# Side-chain choices for a minibinder against an Actinokineospora DUF4232 protein

Target, a DUF4232 domain-containing protein from Actinokineospora: MWGTLFSAVALAAGLVSPAQADVVNQCTGQHLTGEIRNVEPGAGQRWATLRVRNASTAACLLNGYGTLQLTNQSGRPNPTNAVRIAPGRVRILLAPGAVADKTLHWGVIPGPGEPDQCQPPSTALKVTPPGSRTAVTVVFPFGSVCQGGRIEHSAFHTP

Starting minibinder, 92 residues: NNNAKNATYSFTDEQLEEGKELFAEFMAANGGDREGAIRSMARFLRSKGFEVEEIALLIFAALQPPDDSEVVSEEAMADFRKLLKLVKKTLQ

Co-folded model of the target and the binder:
Amino acid sequence: MWGTLFSAVALAAGLVSPAQADVVNQCTGQHLTGEIRNVEPGAGQRWATLRVRNASTAACLLNGYGTLQLTNQSGRPNPTNAVRIAPGRVRILLAPGAVADKTLHWGVIPGPGEPDQCQPPSTALKVTPPGSRTAVTVVFPFGSVCQGGRIEHSAFHTP
Amino acid sequence: NNNAKNATYSFTDEQLEEGKELFAEFMAANGGDREGAIRSMARFLRSKGFEVEEIALLIFAALQPPDDSEVVSEEAMADFRKLLKLVKKTLQ
Repeated sequence: MWGTLFSAVALAAGLVSPAQADVVNQCTGQHLTGEIRNVEPGAGQRWATLRVRNASTAACLLNGYGTLQLTNQSGRPNPTNAVRIAPGRVRILLAPGAVADKTLHWGVIPGPGEPDQCQPPSTALKVTPPGSRTAVTVVFPFGSVCQGGRIEHSAFHTP
Repeated sequence: NNNAKNATYSFTDEQLEEGKELFAEFMAANGGDREGAIRSMARFLRSKGFEVEEIALLIFAALQPPDDSEVVSEEAMADFRKLLKLVKKTLQ
């Protein structure tokens, strides 16, 4: 009856420090840092992990997918079609200094009717956490995202 | 200070449903007294090794209405902060 709850507790229990005491909010892009890690090249496909870290002094809630925007070297938006994939939403309380991950997947082969280089190369990914008015800008040194900027992403989850 | 490795607490929707069932049991045991049920559930979970923040998150999410929205309202955030204070006080 309580097996799922107690299993989840066992995963987290050994690492706990006191969370920031005073004011807990939803995570905002302003209080996160981000990096893209573990890029796995394949035949026309790329898989990677987006990792965000709570760089503030207060714990924050991070629940769901948020939104993504690809940008070019001048900071202007490129076409972006963020598509949600598994794993789905979990409810996260992210302590100061703690991290959460998101799976990313995109293609580098032009779709039907696309030019050979797809769209202008992206150099950054703006990541807006659920409910945030601000984004964290993450370096994206992987060139053009094909198929109109189709980028699949999971909900945020534990590492 | 603690270290370079800080805690991330999370619960799936399935775990939150289990939390709602547990809370209903504490509500019944407390004669429908919500604050009493929260205190009792917090003590129970603490005895099982849950941390204060985990307990507050589980109870908060279990008390929220079913919702597909990713956004937590200002009102719900205020409720979470009050709950966290109550859990901290209960377990001090």

In the starting model, the binder's short strand paired with the target's R91–A95 stretch, with binder helix 3 alongside. A long binder loop reached target G64–G66, R84 and R89, and helix 4 lay against target V24, N25 and L61. Helices 1 to 3 also met the target's N-terminal segment.

All structures and binding changes described here came from computation, and none was observed experimentally. Each mutant was compared with the incumbent, meaning the best design up to that point.

## Helix 3 and the target's N-terminal segment

E54→L — predicted call: worse. Binder E54 only grazed target V9, and leucine did no more. Some contacts appeared elsewhere, but binder F11, T12 and F80 lost their packing against target L5, V90 and L93, respectively. A hydrophobic side chain probably had little to offer where it found so little surface to cover.

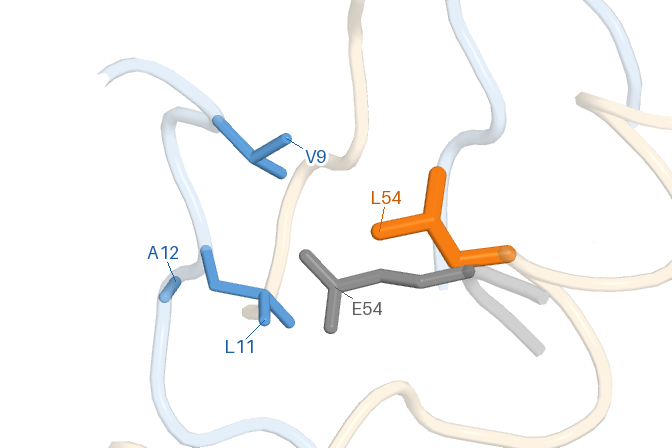
E54→L near target V9, L11 and A12, with the old side chain in gray, the new one in orange and target residues in blue. Throughout, dashed lines are the polar contacts of just the one model drawn; the text counts only contacts that most of the models share.

Against the incumbent, the L58→K mutant lost heavily on predicted affinity. Binder L58 had rested against target L5, whereas lysine found no lasting partner. The binder shifted, and the backbone hydrogen bond between its A7 and target A95 disappeared. Putting a charge in a nonpolar spot may have disturbed how helix 3 sat.

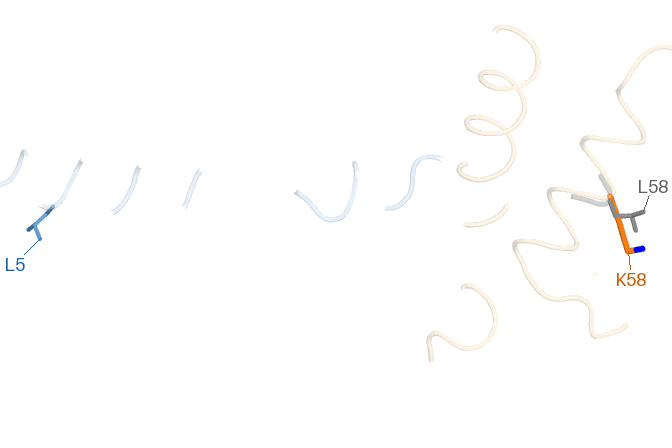
L58→K beside target L5.

Re: E54→Q on this binder — it was predicted to bind about as tightly as the incumbent. Glutamine brushed target V9 and A10, much as glutamate had brushed V9. It kept the size and polarity, which suggested that the negative charge itself mattered little. The mutation was not carried forward.

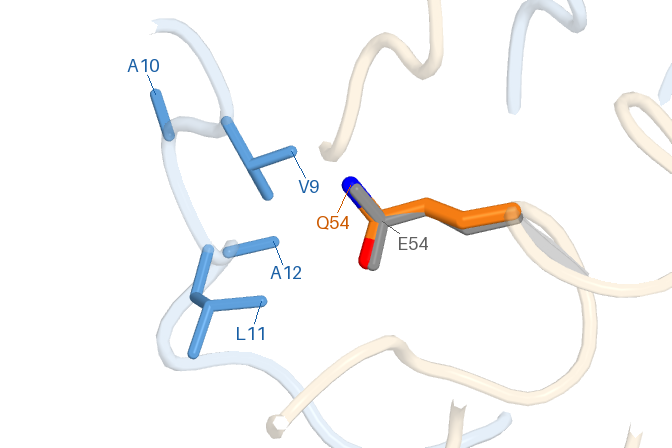
E54→Q with target V9, A10, L11 and A12.

## Helix 4 and the loop leading into it

In terms of modelled binding, R81→V made the binder inferior to the incumbent. From helix 4, arginine had leaned on target V23 and hydrogen-bonded to N25 and the V24 backbone. Valine made only a nonpolar contact with V24. Its short side chain could not donate hydrogen bonds, a likely cause of the loss, although contacts also changed along the binder's strand.

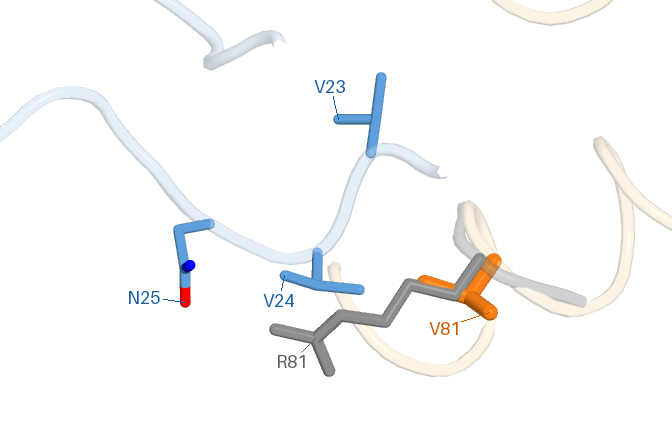
R81→V next to target V23, V24 and N25.

S69→Y — computed call: worse. The backbone of this loop serine had hydrogen-bonded to target R89. With tyrosine, it bonded to target N63 instead, and the residue lay against N63 and R91. Meanwhile, binder D67 lost its bond to target R89, and binder E70 its bond to target G66. Accommodating the ring apparently cost the loop more than the new contacts returned.

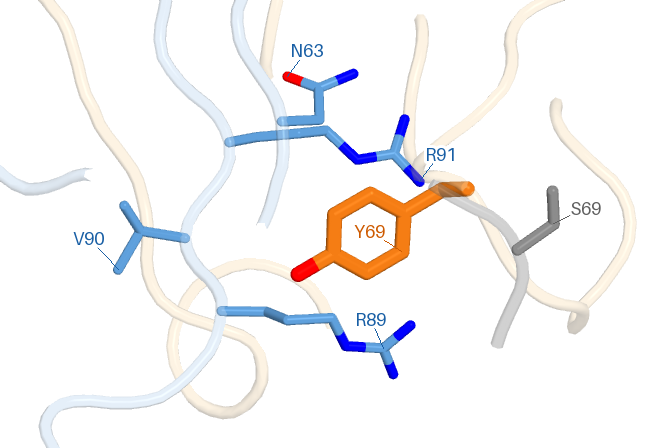
S69→Y among target N63, R89, V90 and R91.

Set against the incumbent, the F80→N mutant lost by a wide margin on predicted affinity. The phenylalanine on helix 4 had bridged target V24 and L93, and with asparagine the binder could not be placed reliably. A small polar amide was presumably a poor substitute for a ring covering two hydrophobic side chains.

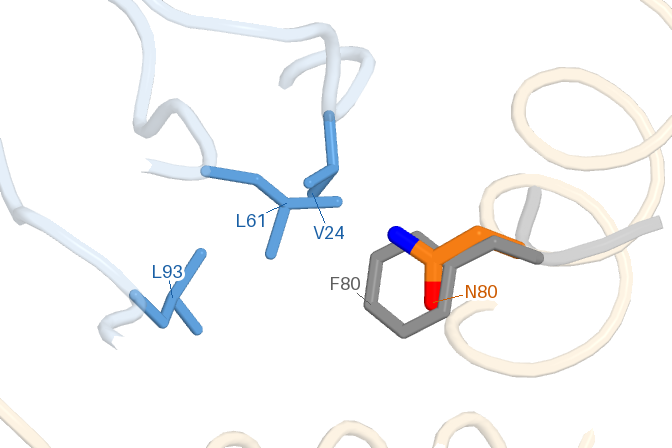
F80→N with target V24, L61 and L93.

Re: E70→W in the binder's loop — the prediction was much looser binding. Glutamate had formed a salt bridge with target R84, hydrogen-bonded to the backbone of Y65 and G66, and nestled against G64, Y65 and P130. The mutant gave no trustworthy binding geometry. The site seemed suited to a carboxylate, whose charge and hydrogen-bond acceptors a bulky indole could not supply.

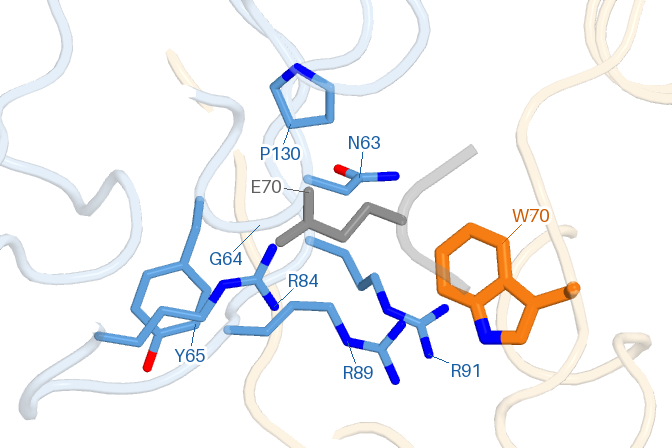
The E70→W mutant laid onto the incumbent's pose, with target residues including G64, Y65, R84 and P130.

## Around the target's R89–L93 stretch

For binding the target, L57→N was expected to leave the binder far inferior to the incumbent. L57, on helix 3, had only skimmed target L61, R91, I92 and L93, yet with asparagine the binder's placement became uncertain. Such light contacts hardly explained so large a drop. The leucine may also have supported the binder's own packing beneath the interface.

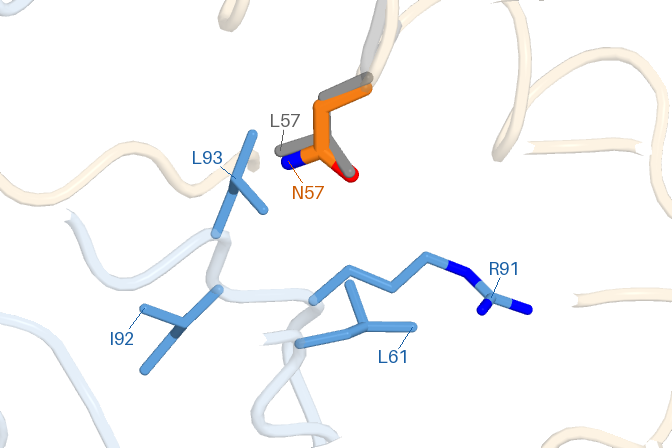
L57→N facing target L61, R91, I92 and L93.

S10→Q — modelled call: worse. Serine on the binder's strand had touched target I92. Glutamine kept that contact, reached V90 and T158, and hydrogen-bonded to both the side chain and backbone of T158. However, binder F11, Q15 and F50 each lost a contact with the target's N-terminal segment, so the local gains may have come at the expense of the wider fit.

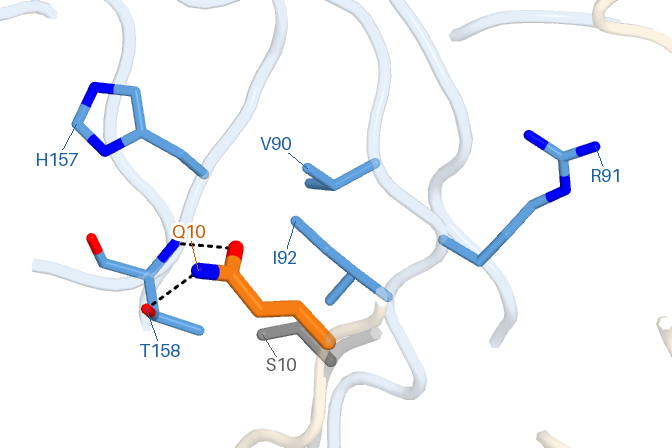
S10→Q with target V90, R91, I92, H157 and T158.

Compared with the incumbent, the D67→H mutant lost on computed affinity. The backbone of binder D67 had hydrogen-bonded to target R89, whereas histidine made only glancing contact, and binder E70 stopped packing against target Y65. Aspartate may have helped shape the loop while offering a favorable charge near the arginine.

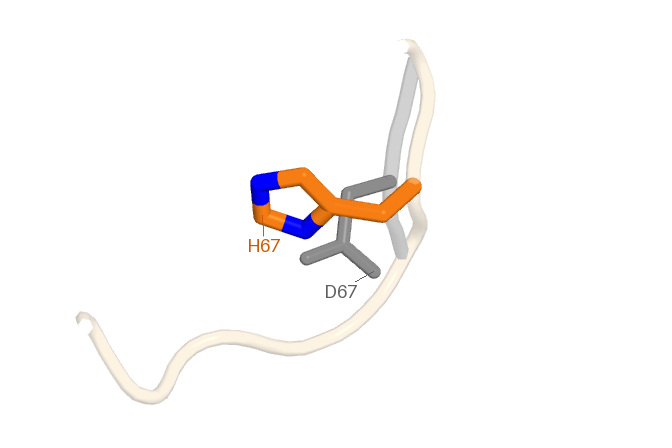
D67→H, with no target residue close enough to be drawn.

## The target-facing side of helix 3

Re: E54→R — this mutant was predicted to bind more loosely. Arginine gave up even glutamate's faint contact with target V9, and the salt bridge from binder D13 to target R89 was among the losses elsewhere. With glutamine tolerated and leucine disfavored, the position seemed to prefer a polar side chain without positive charge, though its direct contacts did not show why.

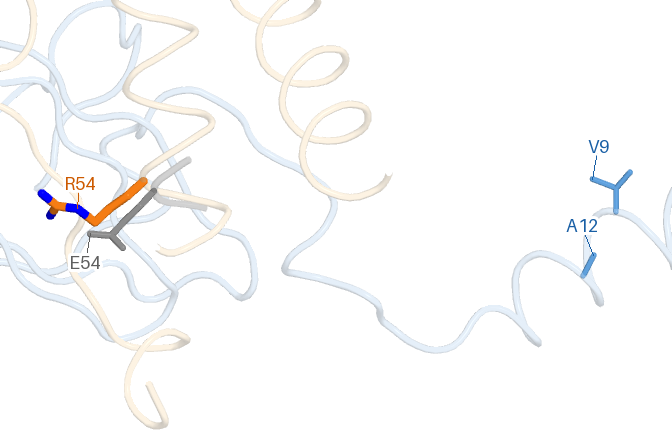
E54→R near target V9 and A12.

In terms of predicted binding, E53→L made the binder superior to the incumbent, and it was carried forward. Both side chains lay against target L93, but leucine offered a nonpolar surface, plausibly avoiding the cost of partly burying a charge. Elsewhere, a few contacts dropped out, while binder N6 gained a backbone hydrogen bond with target P96, binder F80 reached target L61, and binder K88 formed a salt bridge with target D22. Those last two had also appeared in losing mutants, so neither alone was a convincing explanation.

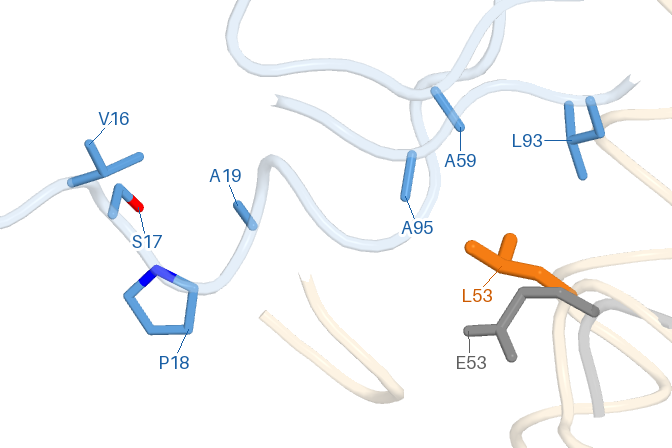
E53→L with nearby target residues including V16, A59, L93 and A95.

L57→V, on top of E53→L — predicted call: far worse. In the new incumbent, binder L57 sat against target L93, which valine scarcely reached. Binder N6, S10 and F80 also lost contacts with target P96, I92 and L61, respectively. Together with the asparagine result, this suggested a need for leucine's length and shape as well as its hydrophobicity. Valine's lower helix propensity may have added to the cost.

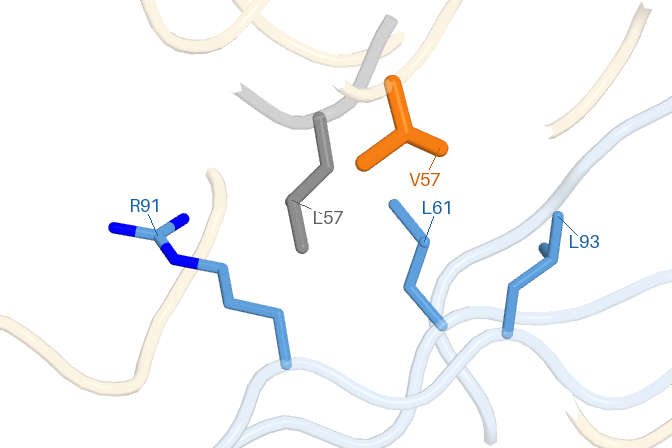
L57→V beside target L61, R91 and L93.

## The binder's terminal regions

Against the incumbent, the K88→V mutant won on predicted affinity, and the mutation was kept alongside E53→L. Lysine on helix 4 had touched target A21, hydrogen-bonded to its backbone and paired with D22. Valine settled against target V16, S17 and P18 instead. Binder L53, R81 and L84 also gained packing against target V16, D22 and A21, respectively. A more continuous nonpolar patch was probably worth more than a flexible lysine's salt bridge.

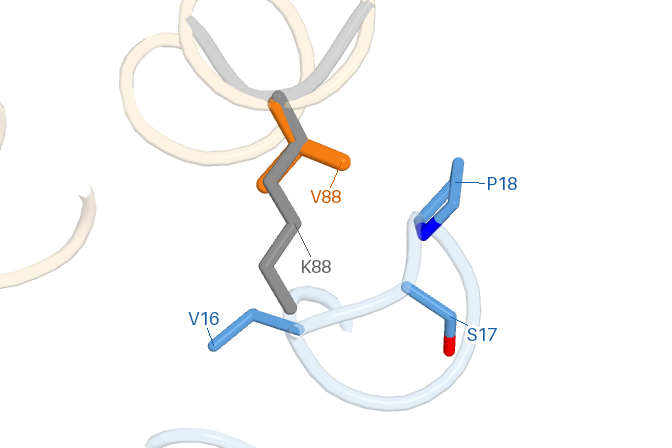
K88→V with target V16, S17 and P18, the previous binder laid onto the new pose.

Re: A7→G on this binder — it bound more tightly in the model and became the incumbent. In the loop just before the binder's strand, both residues made the same backbone hydrogen bond with target A95. Binder Y9 lost its packing against target L93, so the contacts did not explain the gain. Glycine's greater backbone freedom may have eased entry into the strand pairing.

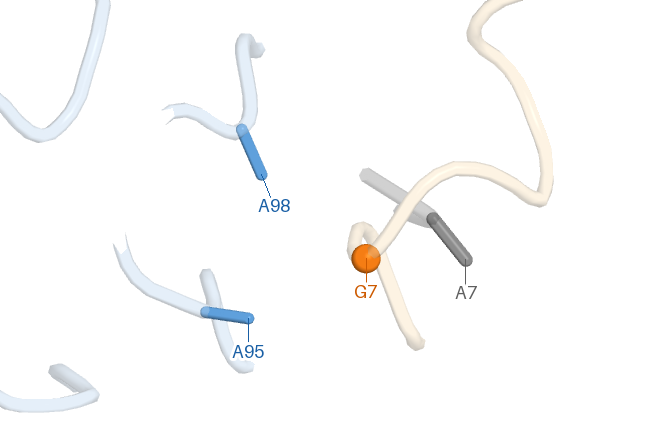
A7→G next to target A95 and A98.

## The interface as a whole

The best design overall carried A7→G/E53→L/K88→V and was predicted to bind far better than the start.

Final sequence: NNNAKNGTYSFTDEQLEEGKELFAEFMAANGGDREGAIRSMARFLRSKGFEVLEIALLIFAALQPPDDSEVVSEEAMADFRKLLKLVVKTLQ

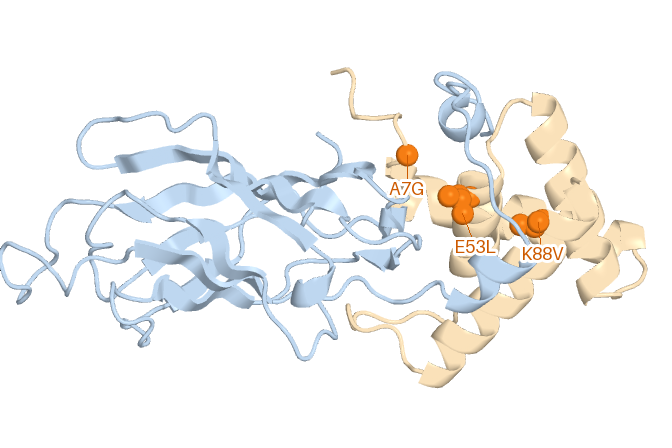
The final complex, with the target in pale blue, the binder in pale orange and the side chains that differ from the start as orange spheres.

The predictions favored a binder that paired its backbone with the target's strand, through G7, Y9 and F11 to target A95, L93 and R91. Glycine was preferred to alanine at binder position 7, and serine to the longer glutamine at 10. The starting contacts with target W2–V9 were absent from the final interface.

Beside the strand, the models favored hydrophobic cover over target V16, P18, V24, L61 and L93. On the binder, that meant leucines at 53 and 57, phenylalanine at 80 and valine at 88, accompanied by M77 and L84, which were not varied. The preferred polar anchors were binder E70, for target R84 and the Y65–G66 backbone, and binder R81, for the target's D22–N25 stretch. Compact D67 and S69 suited the binder loop beside target R89.

The predictions argued against bulky rings at binder positions 67, 69 and 70, shorter side chains at 57, 80 and 81, and lysine in place of L58. At 54, they favored glutamate or glutamine over leucine or arginine. Added hydrophobicity improved predicted binding at 53 and 88, where it extended the nonpolar patch around target V16.